Nanobody designs against a glutaredoxin domain-containing protein

The target was a glutaredoxin domain-containing protein from Ranunculales.

Target sequence: MKCPPGGENSVVIYTTTLRGIRKTFEECNVVRSVIESHDIRVIERDISMDSGYREELRLLMGKKEVRLPLVFVKGRLIGGSDEVVKLEEEGKLDTLFVDIPNSVALFAVNQHNLILLTF

Starting nanobody, numbered sequentially along the chain: QVQLVESGGGPVEAGGSLRLSCAASGRDFSDSNLAWFRQAPGKEREFLSVLSWLLDDTSIADSVKGRFTMSRDPAKITVYLQMNGLKPEDTAVYYCAAIRNYLSRSSVDPDDVDDWGQGTQVTVSS

Folding the sequences together gives this model.
Amino acid sequence: MKCPPGGENSVVIYTTTLRGIRKTFEECNVVRSVIESHDIRVIERDISMDSGYREELRLLMGKKEVRLPLVFVKGRLIGGSDEVVKLEEEGKLDTLFVDIPNSVALFAVNQHNLILLTF
Amino acid sequence: QVQLVESGGGPVEAGGSLRLSCAASGRDFSDSNLAWFRQAPGKEREFLSVLSWLLDDTSIADSVKGRFTMSRDPAKITVYLQMNGLKPEDTAVYYCAAIRNYLSRSSVDPDDVDDWGQGTQVTVSS
């Protein structure tokens, strides 16, 4: 199993925004909310918006069943919403997130300006 | 080179107990899962338990829940399988396994195993 491209030092979340599968949509929202609360570098890949992400995920998962959301931490598959929520309830997510950089600073938006903050 | 060395197998009477050990070496296992499988004659390898080293968290297969427990020695890269209430149908070769690229906490597919031990025989007499 290979690491999500560019995900060696981050959390990568594969999601969908398609509302036709209500449970999946709600679970993606839960995972996003939980992970984002930790102020770490997160890369979200919405497979409904880019067929490349769907193919990428298929290659990563191989023969395993693909049910979204799916979360990778520093290239390691954690699982979906049930696994993330359980880890959060147990207080173990911070252990998994050790050495992941804080979130990329929000681009400061002042009307029509964009300020890139790099660290 | 990676080494997983199982020990503690042998003959045991039905109803008895055994404790298996697996010593891991040859790479950093701190971000790995370590697992126990078994293979009875003529059968496929059966998942028994998995421990996430990083989280110190275990999962055990329903078929042996209540009888088998998995643990580790935090001072070294060693995991244990405590087997109680042994039955003749527990007779098998028991394997230690390491998974470096998959942090599942519920079960392990044998196809995801990166490193296998050579196994230790457990024989349960009736």

The structures and binding effects that follow may be plausible, but all were computed and none was measured.

Design 1. We began with R105->V in the binder's CDR3. The arginine lay against the target's L87 and formed a salt bridge with E90, despite the positive K86 and K92 nearby. Once valine was introduced, the predicted interaction weakened, so the starting sequence remained our working design. No reliable binding pose emerged, perhaps because a short, neutral side chain cannot pair with E90.

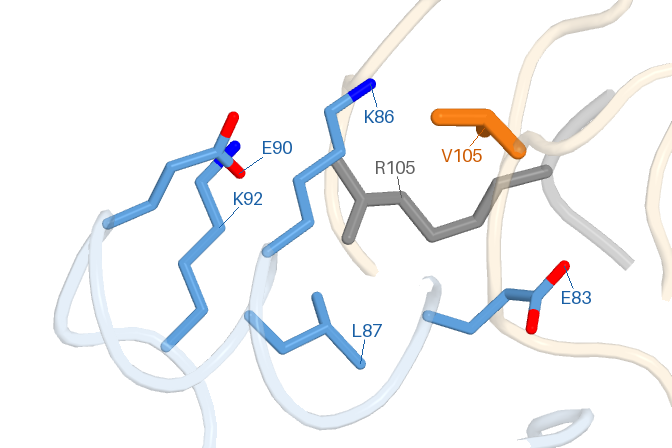
R105->V near target E83, K86, L87, E90 and K92, with the old side chain gray, the new one orange and target residues blue. These views use one predicted model apiece and draw its polar contacts as dashes; a bond that most other predictions lack is treated as absent in the text.

Design 2. Next came L54->F in CDR2, where the leucine rested on the target's helical residues T95 and L96. In terms of binding, this presumably made the nanobody inferior to the working design, and we kept leucine. The variant could not be placed with confidence; a rigid ring may fit this surface less well.

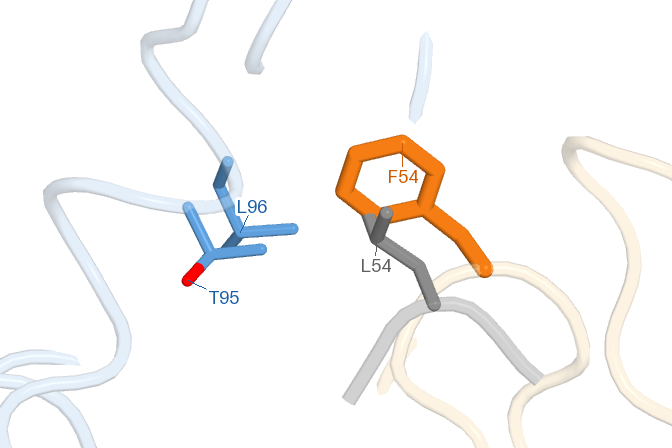
L54->F beside target T95 and L96.

Design 3. In CDR1, N33->D replaced an asparagine that only grazed R76, on a target strand. Set against the working design, this variant was a far stronger predicted binder, and it took over. D33 formed a salt bridge with R76, while binder N101 picked up target M1 and binder L103 picked up L87 and L96. Aspartate adds a negative charge at almost the same size, so it probably turned a glancing contact into an anchor.

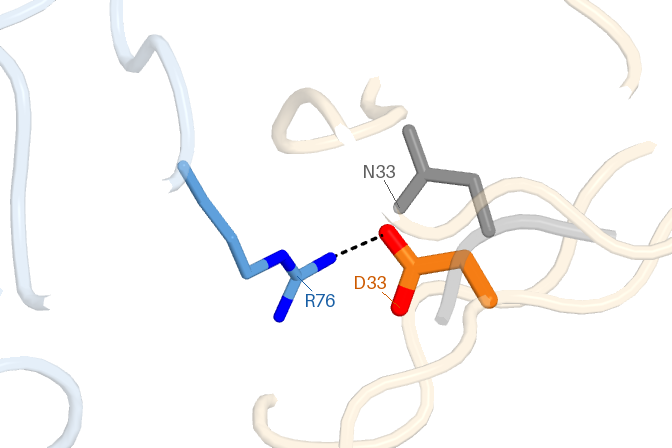
N33->D beside target R76.

Design 4. Nearby we had D31->T, at an aspartate that now just brushed the target's R76. With threonine introduced, the modelled interaction persisted essentially unaltered, and the working design stood. T31 made a backbone hydrogen bond to R76, and binder N101 traded target M1 for K2. The charge at position 31 apparently mattered little here.

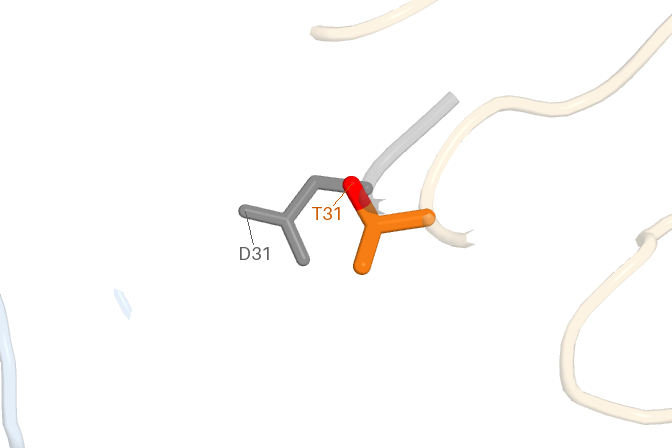
D31->T, with no target residue close enough to be drawn.

Design 5. Back in CDR2, L55->F changed a leucine nestled against the target's K92, T95 and L96. For binding, this presumably left the nanobody far inferior to the working design, and it was dropped. The prediction gave no dependable pose. As at position 54, the helical surface seemed to suit a branched aliphatic side chain better than a ring.

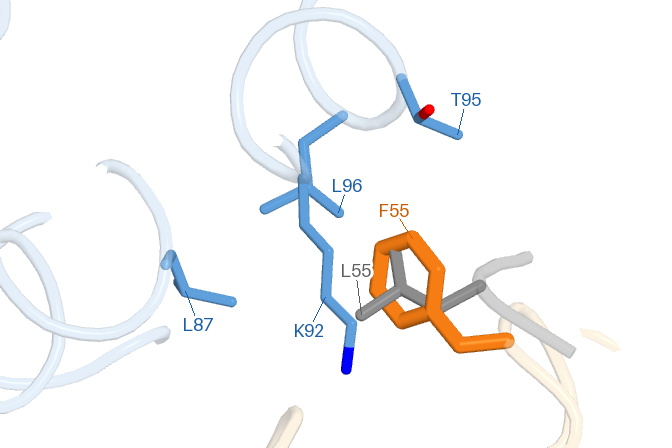
L55->F among target L87, K92, T95 and L96.

Design 6. In CDR3, L103->Y replaced a leucine that packed against the target's I78, L87 and L96 and hydrogen-bonded to L77, backbone to backbone. Compared with the working design, the variant was a much weaker predicted binder, so leucine stayed. Tyrosine kept the backbone bond and touched I78, L96 and R76, though no longer L87. Such similar contacts hardly explain the drop, but a large ring with a polar hydroxyl may sit poorly in this hydrophobic patch.

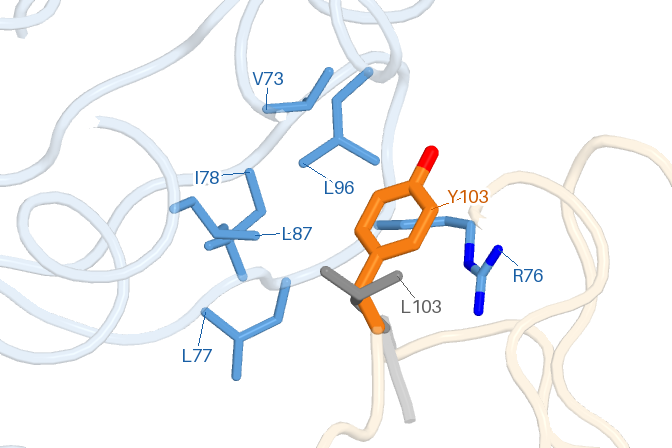
L103->Y among target V73, R76, L77, I78, L87 and L96.

Design 7. We returned to the binder's arginine with R105->Y. It still leaned on target L87 and paired with E90, close to K92. Once tyrosine was in, the computed interaction weakened sharply, and the working design was unchanged. No trustworthy pose was found, suggesting that bulk and a hydroxyl could not stand in for a positive charge.

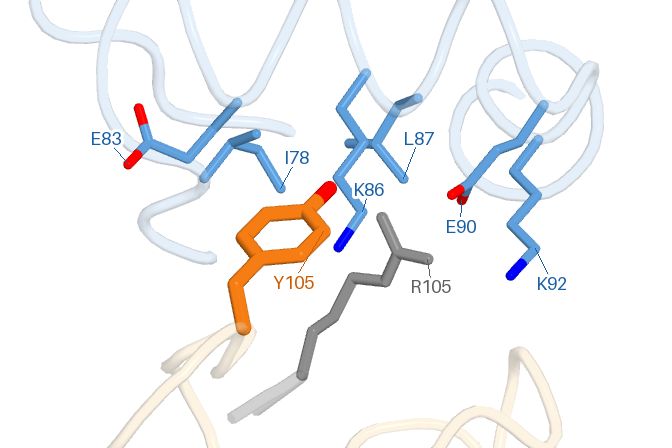
R105->Y near target I78, E83, K86, L87, E90 and K92.

Design 8. This design combined N101->P, Y102->R and D112->I in CDR3. N101 touched the target's M1 and shared a backbone hydrogen bond with L77, Y102 rested on L77, and D112 formed a salt bridge with K64. Together they presumably made the binder far inferior to the working design, and none was kept. The pose was uncertain. Proline could have disturbed the backbone pairing, and the other replacements made the loop more positive near K64, but we could not separate their effects.

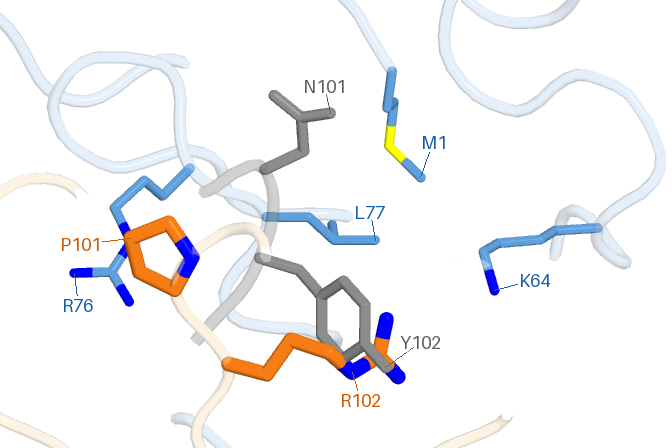
N101->P and Y102->R laid onto the earlier design's pose, with target M1, K64, R76 and L77.

Design 9. With R105->M, we again replaced the binder arginine that contacted target L87 and E90. This variant, set against the working design, was predicted to bind much more weakly and was discarded. Again there was no convincing pose. Methionine is long and flexible but neutral, so the common failing of valine, tyrosine and methionine was probably the missing salt bridge.

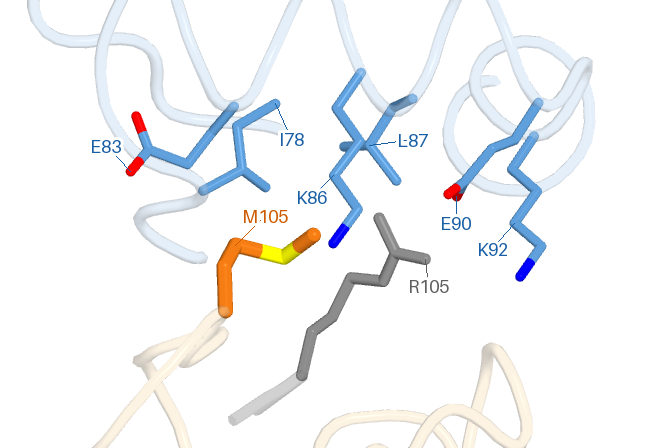
R105->M near target I78, E83, K86, L87, E90 and K92.

Design 10. In CDR2 we had L54->E, L55->Y and D57->N together. Both leucines covered the target's T95 and L96, with L55 also touching K92, while D57 paired with K92 near the like-charged E90. With these introduced, the predicted interaction weakened greatly, and the working design stayed. The binder found no clear pose. Putting a charge against a hydrophobic surface, adding a ring or removing a salt bridge could each have contributed.

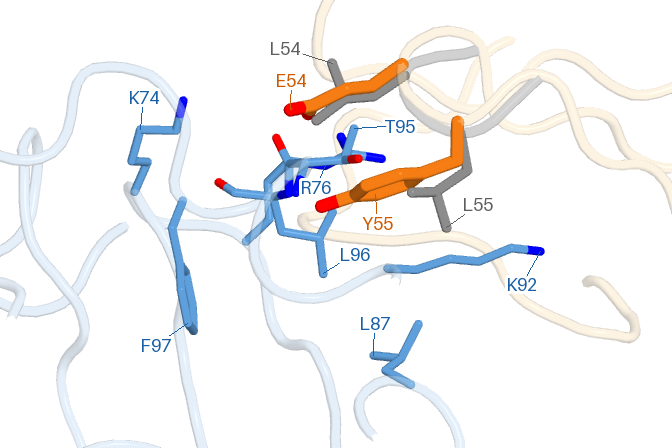
L55->Y and L54->E laid onto the earlier design's pose, with target K74, R76, L87, K92, T95, L96 and F97.

Design 11. R100->Y changed a CDR3 arginine that made only faint contact with the target's R76. In terms of binding, it presumably made the nanobody superior to the working design, and we carried it forward. Tyrosine was just as peripheral, but other contacts shifted. Binder D31 gained a salt bridge with target K74, binder N101 moved from M1 to K2, and binder L103 exchanged L87 for R76. Removing a positive charge near R76 may have helped, though the tyrosine's own contacts did not explain the gain.

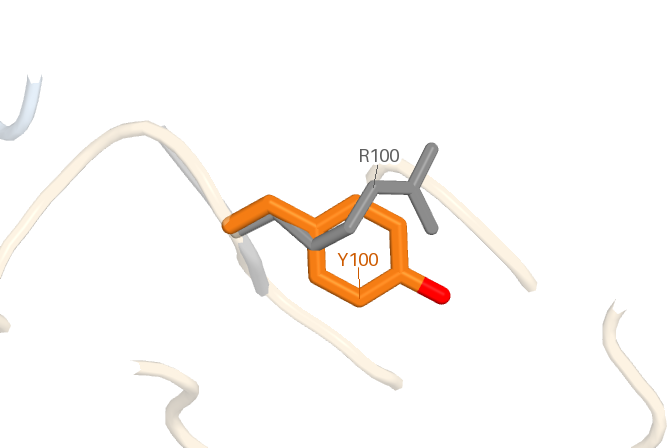
R100->Y, with no target residue close enough to be drawn.

Design 12. Then came D31->W. The binder's aspartate now had its salt bridge with target K74 and a backbone hydrogen bond to R76. Against the working design, the variant was a far weaker predicted binder, and we set it aside. Tryptophan spread over the target's V73, K74, R76 and L96, but both polar links disappeared. Since neutral threonine had been tolerated earlier, bulk seemed the likelier problem.

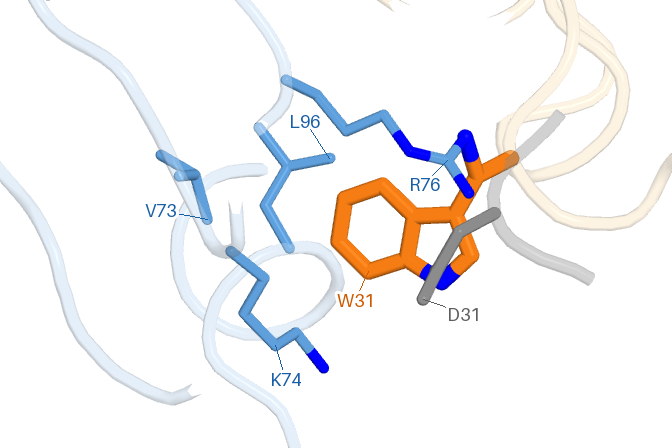
D31->W among target V73, K74, R76 and L96.

Design 13. Here S30->D and D31->A in CDR1 came with N101->F in CDR3. S30 had no lasting target contact, D31 engaged K74 and R76, and N101 touched K2 while pairing with the backbone of L77. Once all were introduced, the modelled interaction weakened severely, so none was retained. No pose could be trusted. A ring at position 101 might have crowded the backbone pairing, but the CDR1 replacements could equally have been responsible.

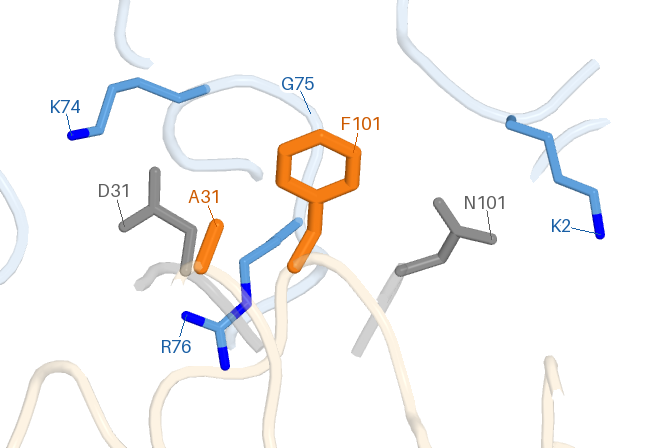
N101->F and D31->A laid onto the earlier design's pose, with target K2, K74, G75 and R76.

Design 14. This design joined D31->S and L34->M in CDR1 with Y102->V in CDR3. D31 still engaged the target's K74 and R76, L34 had no steady contact, and Y102 lay against K64 and L77. For binding, the set presumably made the nanobody superior to the working design, and all three were adopted. S31 kept the backbone bond to R76 without the salt bridge, M34 remained off the interface, and V102 only skimmed K64, R76 and L77. These lighter contacts did not explain the gain, and no single replacement could be credited.

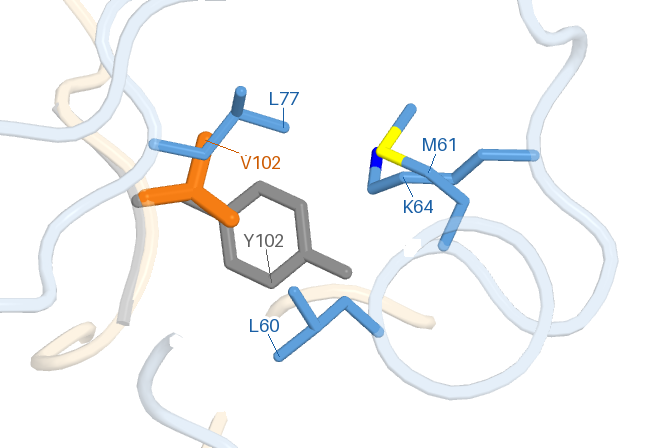
Y102->V near target L60, M61, K64 and L77.

Design 15. In CDR2, D57->E lengthened an aspartate that paired with the target's K92 and sat near E90. Set against the working design, the variant was a weaker predicted binder, and aspartate stayed. Glutamate kept the salt bridge and added packing on K92, while remaining close to E90. The contacts gave no clear reason, though the longer side chain may have been costlier to hold in place.

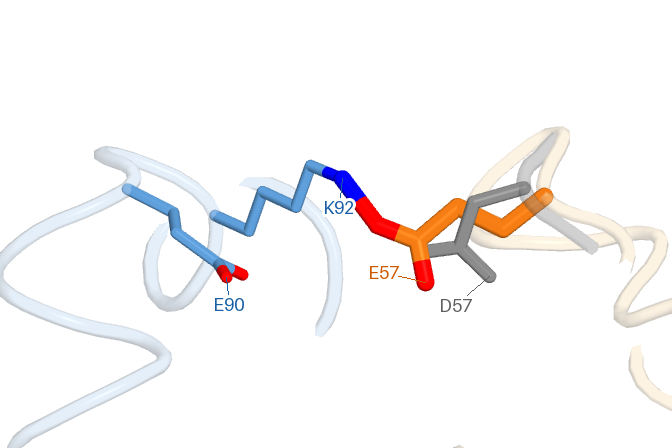
D57->E beside target E90 and K92.

The best design overall was design 14, carrying D31->S, N33->D, L34->M, R100->Y and Y102->V. It had a confidently modelled interface and was predicted to bind far better than the starting nanobody.

Final sequence: QVQLVESGGGPVEAGGSLRLSCAASGRDFSSSDMAWFRQAPGKEREFLSVLSWLLDDTSIADSVKGRFTMSRDPAKITVYLQMNGLKPEDTAVYYCAAIYNVLSRSSVDPDDVDDWGQGTQVTVSS

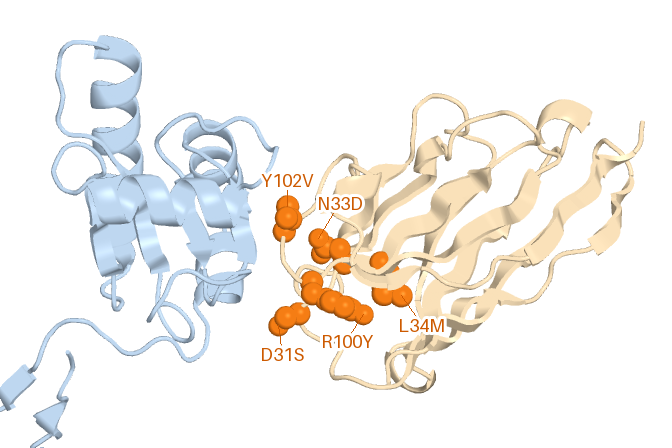
The whole final complex, with the target pale blue, the binder pale orange and side chains that differ from the start as orange spheres.

So what did this target want? The predictions favored well-placed charges around a compact hydrophobic contact. Binder D33 opposite target R76 gave the clearest gain. Binder R105 paired with E90, and every neutral substitute fared worse. The short acid D57 suited target K92, and binder D112 paired with K64, although it was never changed alone.

They also favored leucines at binder positions 54, 55 and 103, the first two covering the target's helix at T95 and L96, and the third resting on I78 and L96. The backbones of binder N101 and L103 paired with the target strand at L77. Position 31 accepted small polar side chains, and position 100 did better with tyrosine than with arginine. What the predictions argued against was losing the positive charge at 105, lengthening the acid at 57, and putting aromatic rings at 31, 54, 55 or 103, even where a ring touched more of the target.